Mutating a minibinder against a Bacillota nucleotidyltransferase domain protein

The starting design is a 64-residue minibinder that lays two helices against a helix and neighboring loops of its target, a polymerase beta nucleotidyltransferase domain-containing protein from Bacillota.

Target sequence: MVLDISDIYAEIKNIAAKYENIQKVMLFGSRARGDNREKSDIDIAVFPKECPFEQEAAFWLEIEDIDTLLKFDIAVINEDTERELIENIERDGVLLYGQDQKKV

Starting design: QNQNQQLIKIINKIILYFLFLRFKKKMSEIKDEAKRSPDEEEYRRKMRSLRNSMKAIYDFLILQ

Predicted starting complex, target first:
């Protein structure tokens, strides 16, 4: 309630950027589709470069430190992730953070 | 000697995992309570206390 949703997304991006092993973070679920309610959860998918994501707990703590009443649902994507979830993210996902912009 | 240090690290990760599950549940309960009966100062105090506790445990178990 203190931050609006765009500020929360910016905080997620700033937090994710601290972690070398995070390749990208995608918004999914109702907020990504645009059919959310104002109090809907914030569903994010984290794509690590290498599994397991050893720093998952540290990342999770920083996300939960964001000053909001909205609940976060954090899914770490790996080889065992259900295909339906992957398909939903591919269909509706919105990129919040990505490392793979340009290479030298 | 190395085996004992490796075992302690594994045990600490298991302990941290179960503590995270409990903290996640508690955070959700605090947020639900604040949605029903808004008291911004009490919410912030409860959440800060919980986050500080979890961070202290994480630092003790993982970063040592």
């Amino acid at each position: 309630m203190v931050l609006d949703i765009s500020d929360i997304y910016a905080e997620i991006k700033n937090i994710a950027a601290k972690y070398e092993n995070i390749q990208k973070v995608m918004l999914f679920g109702s907020r990504a589709r645009g059919d959310n309610r104002e109090k809907s959860d914030i569903d994010i998918a984290v794509f690590p470069k290498e599994c397991p994501f050893e720093q998952e707990a540290a990342f999770w703590l920083e996300i939960e430190d964001i000053d909001t009443l909205l609940k976060f649902d954090i899914a770490v994507i790996n080889e065992d992730t259900e295909r339906e979830l992957i398909e939903n993210i591919e269909r509706d996902g919105v990129l919040l953070y990505g490392q793979d912009q340009k290479k030298v | 000697q190395n085996q004992n240090q490796q075992l302690i690290k594994i045990i600490n990760k298991i302990i941290l995992y179960f503590l995270f599950l409990r903290f996640k549940k508690k955070m959700s309960e605090i947020k639900d309570e604040a949605k029903r009966s808004p008291d911004e100062e009490e919410y912030r105090r409860k959440m800060r206390s919980l986050r500080n506790s979890m961070k202290a445990i994480y630092d003790f178990l993982i970063l040592q």

On the binder's first helix, L16 and F20 rest against target A57, while K13, K31 and D32 form salt bridges with target E54, E64 and K71, respectively. On the second, R44 and R51 pair with target D67 and D65. All structures and binding outcomes here come from computation rather than experiment. Each variant adds one mutation to the template, meaning the best design so far.

1. What does Y43→M do to binding? Prediction: a large improvement, and this variant becomes the template. On the second helix, tyrosine lies against target L69 and hydrogen-bonds to the T68 backbone, whereas methionine only grazes L69. Elsewhere, binder L16 gains contact with target F53 and E54, and binder Y17 with F53. The local losses do not explain the gain, but removing the bulky ring may let the whole binder settle better.

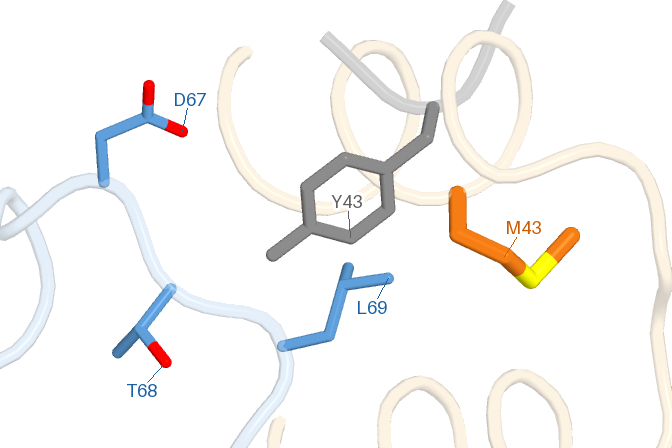
Y43→M, with the old side chain in gray, the new one in orange, and target D67, T68 and L69 in blue. These views use one predicted model apiece and draw its polar contacts as dashes; the text follows the consensus of the predictions, so the two can differ.

2. True or false: relative to the template, S28→R would favor binding? Prediction: false; it would disfavor binding, so S28 stays. This first-helix serine hydrogen-bonds to target K71. Arginine merely leans against that lysine, probably trading a useful bond for repulsion between positive charges.

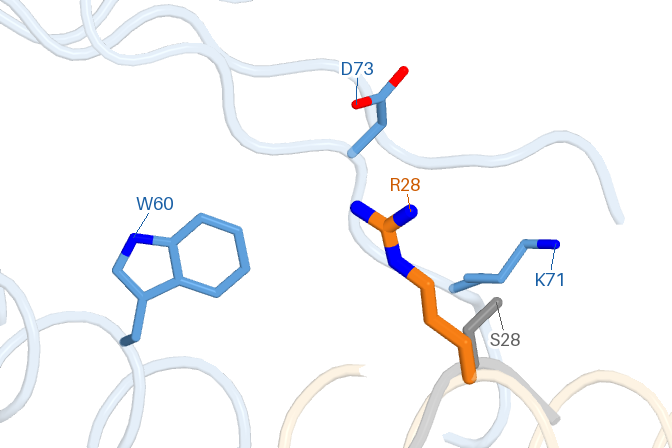
S28→R beside target W60, K71 and D73.

3. Would M47→K tighten or loosen the grip on the target? Prediction: tighten it, and K47 joins M43 in the template. Methionine on the second helix touches target L69, while lysine hydrogen-bonds to the backbone of target E64 and I66. Its amino group likely suits the carbonyl oxygens exposed where the target's helix ends. Binder M43 now settles against L69, and binder R51 bonds to the target's L61 backbone.

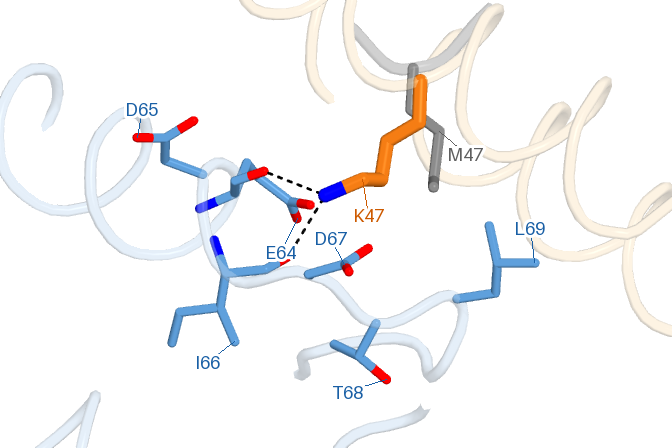
M47→K with target residues E64 through L69.

4. How does Y58→H affect binding? Prediction: decline, so Y58 is kept. From the second helix, tyrosine spans target E54, A57, A58 and L61 and hydrogen-bonds to the E54 backbone. Histidine retains only A58 and L61, and seems too short to cover this stretch.

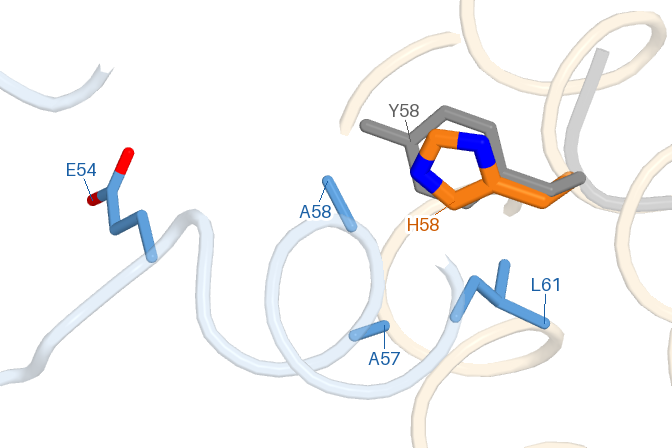
Y58→H facing target E54, A57, A58 and L61.

5. True or false: M27→N would favor binding? Prediction: false; binding would weaken, and the template stands. Both side chains reach from the first helix to target E64, and asparagine adds a hydrogen bond to it. That bond may not repay the cost of drawing a polar amide out of water.

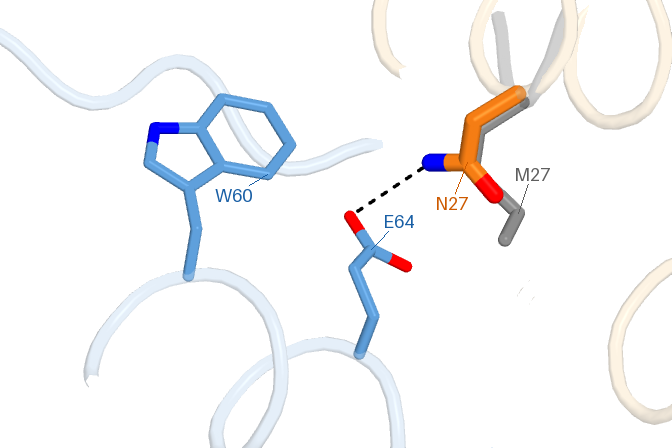
M27→N near target W60 and E64.

6. Would Y17→F tighten or loosen the grip? Prediction: neither, likely, and Y17 remains. Either ring on the first helix meets target F53, which suggests that the tyrosine hydroxyl adds little.

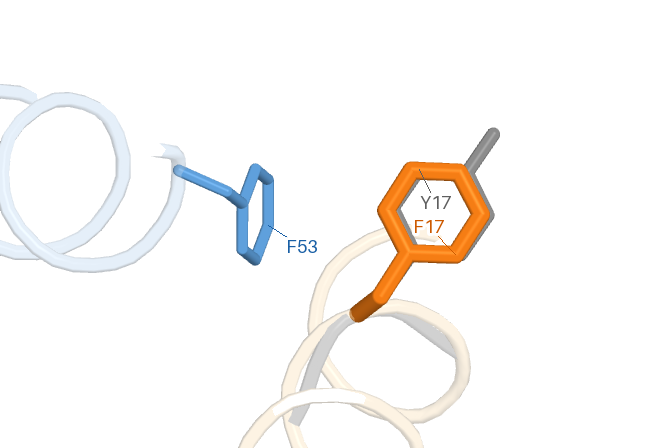
Y17→F next to target F53.

7. What is the binding consequence of L21→Q? Prediction: essentially none, so the template is unchanged. Leucine at this first-helix position has no lasting contact with the target, and glutamine only brushes target F53. The position appears too peripheral for its polarity to matter much.

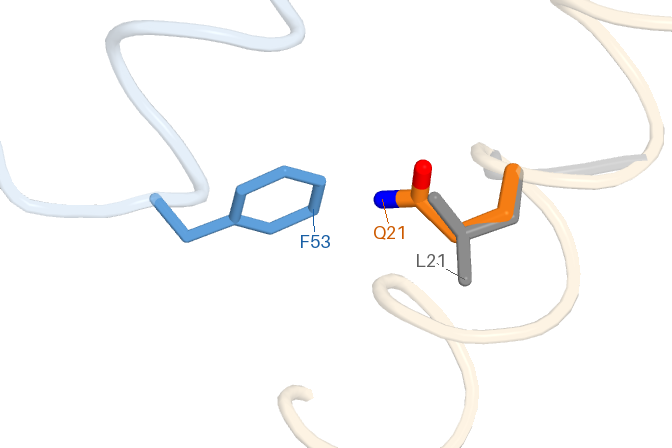
L21→Q with target F53.

8. True or false: L16→N would improve on the template's binding? Prediction: false; it would strongly disfavor binding, and L16 stays. The first-helix leucine nestles against target F53 and E54, while asparagine holds no stable contact. Binder Y17 and F20 also lose F53, so leucine probably organizes a hydrophobic cluster around that ring.

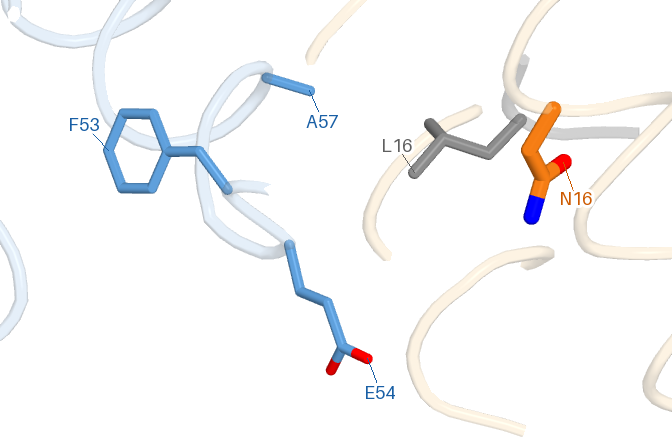
L16→N alongside target F53, E54 and A57.

9. Would F20→D tighten or loosen the hold on the target? Prediction: loosen it greatly, so F20 is retained. Phenylalanine on the first helix fits among target F53, A57, W60 and L61, but aspartate scarcely reaches A57. A small, charged group is presumably a poor match for this greasy patch, and a new salt bridge from binder K24 to target E56 does not compensate.

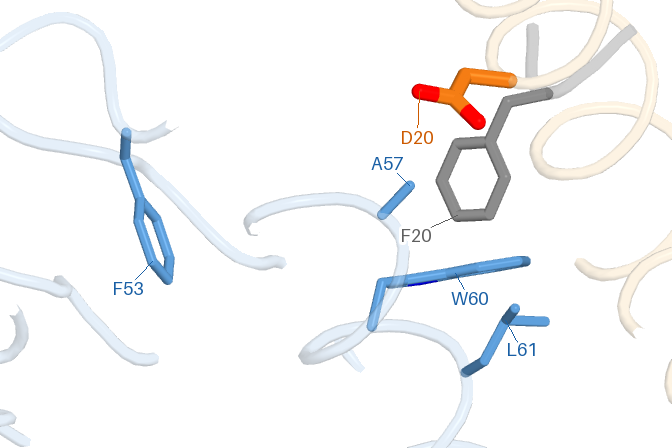
F20→D among target F53, A57, W60 and L61.

10. What does K31→R mean for binding? Prediction: decline, and the mutation is set aside. Both residues on the first helix form a salt bridge with target E64 and bond to the L70 backbone. Arginine adds a bond to the target's T68 backbone and contact with F72, but no longer packs against L69 and L70. The lost nonpolar contact may outweigh these additions.

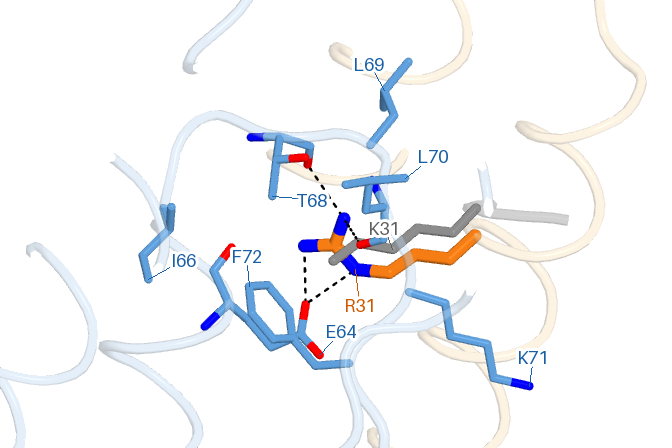
K31→R with target E64, I66 and T68 through F72.

11. True or false: F20→W would favor binding? Prediction: false; binding would be about the same, and the template keeps F20. Tryptophan still covers target A57 and W60, giving up F53 and L61 while picking up E56. Set beside the aspartate variant, this suggests that a large aromatic side chain matters more than its exact shape.

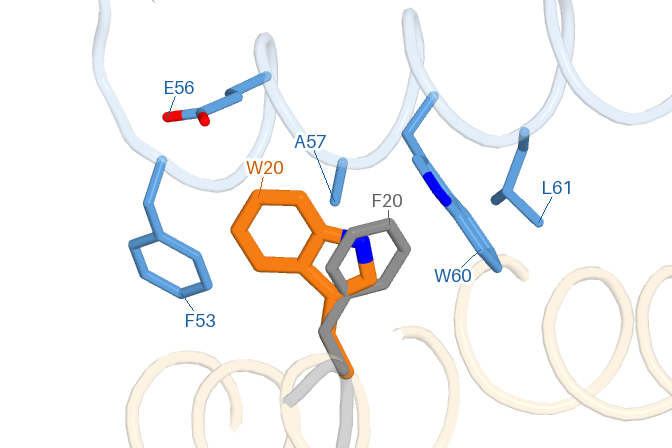
F20→W amid target F53, E56, A57, W60 and L61.

12. Would M27→Y tighten or loosen the grip? Prediction: loosen it sharply, so M27 stays. Tyrosine keeps methionine's contact with target E64 and adds W60, but binder F23 loses target L61 and E64, and binder R51 loses E64. The rigid ring may displace its neighbors. Given the asparagine result too, this site seems to suit a flexible, nonpolar chain.

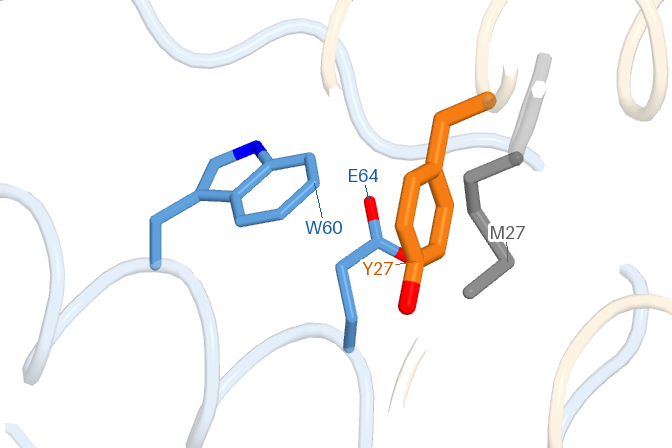
M27→Y beside target W60 and E64.

13. What effect does K55→Y have on binding? Prediction: a large decline, and K55 remains. Lysine on the second helix only skims target L61, while tyrosine presses against it. Binder R51 then loses both its packing and its backbone hydrogen bond at L61, and binder F23 loses target E64. The ring plausibly crowds out better interactions than it supplies.

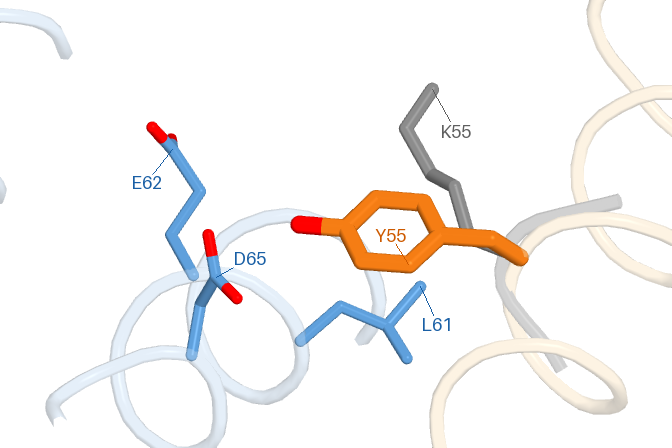
K55→Y near target L61, E62 and D65.

14. True or false: K24→N would favor binding? Prediction: false; binding would be much weaker, so K24 is kept. Both residues touch target W60 from the first helix, though the variant loses contact between binder L16 and target E54, and between binder R51 and target L61. Lysine's long chain may cover the indole ring better, but the contacts do not clearly explain so large a drop.

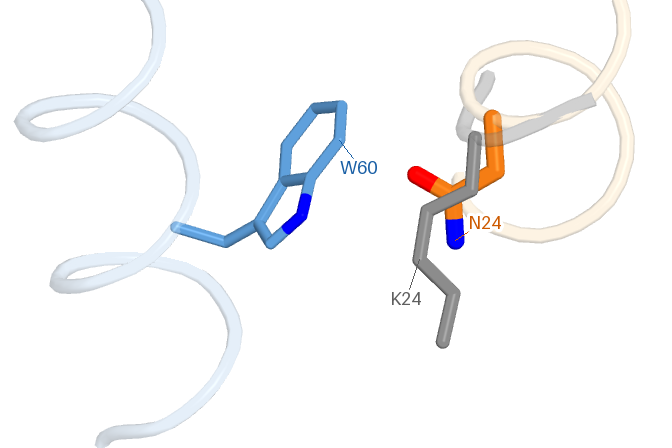
K24→N against target W60.

15. Would I62→L tighten or loosen the hold? Prediction: loosen it, leaving I62 in place. Near the end of the second helix, either isomer touches target E54. With leucine, however, binder K13 and L16 stop packing against that glutamate, so the branching of the side chain may help position it.

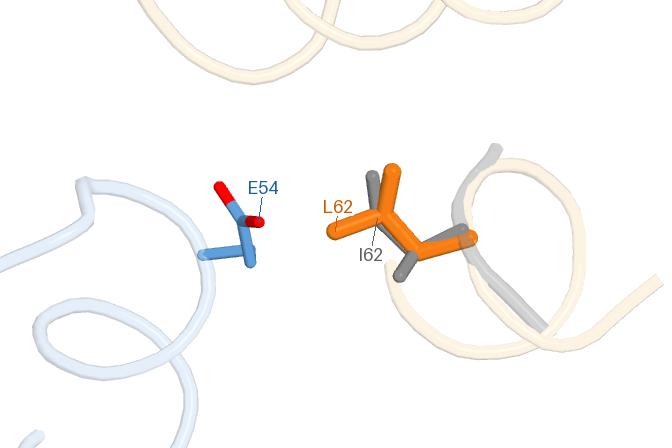
I62→L next to target E54.

16. What is the binding consequence of K31→L? Prediction: improvement, and the mutation enters the template. Leucine stays against target L69 and K71 but gives up the E64 salt bridge and the contacts with L70. Binder K47 takes over the bridge to E64, and binder K35 gains a backbone hydrogen bond with target K39. Unlike arginine, leucine preserves the packing on L69, which may be this position's more valuable job.

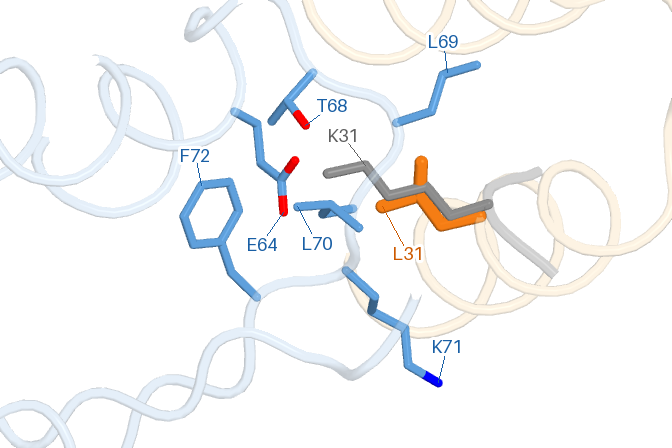
K31→L with target E64 and T68 through F72.

The best design overall carries Y43→M, M47→K and K31→L. It is predicted to bind far better than the starting design, and its interface is modelled with confidence.

Final design: QNQNQQLIKIINKIILYFLFLRFKKKMSEILDEAKRSPDEEEMRRKKRSLRNSMKAIYDFLILQ

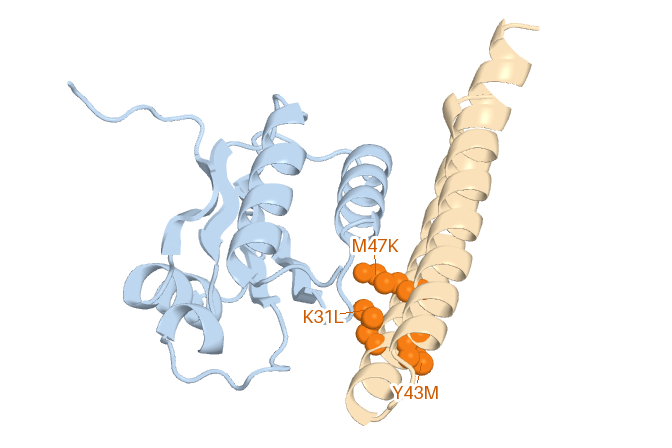
The final complex, with the target in pale blue, the binder in pale orange, and the side chains of M43, K47 and L31 as orange spheres.

What does this target want from a binder? Along the target's helix, the predictions favor hydrophobic cover for F53, A57, W60 and L61. The binder supplies it with leucine at 16, a large aromatic at 20 and tyrosine at 58, supported by lysine at 24, methionine at 27 and isoleucine at 62. Around target L69, they favor nonpolar side chains without rings, namely leucine at 31 and methionine at 43. The preferred polar partners are serine at 28 for target K71 and lysine at 47 for target E64 and the nearby backbone, while binder R44, R48 and R51 pair with target D67 and D65. Binder positions 17 and 21 tolerate the mutations tried. The predictions disfavor short polar residues at 16, 20, 24 and 27, histidine at 58, arginine at 28 or 31, and tyrosine at 27, 43 or 55, where extra local contact comes with losses elsewhere.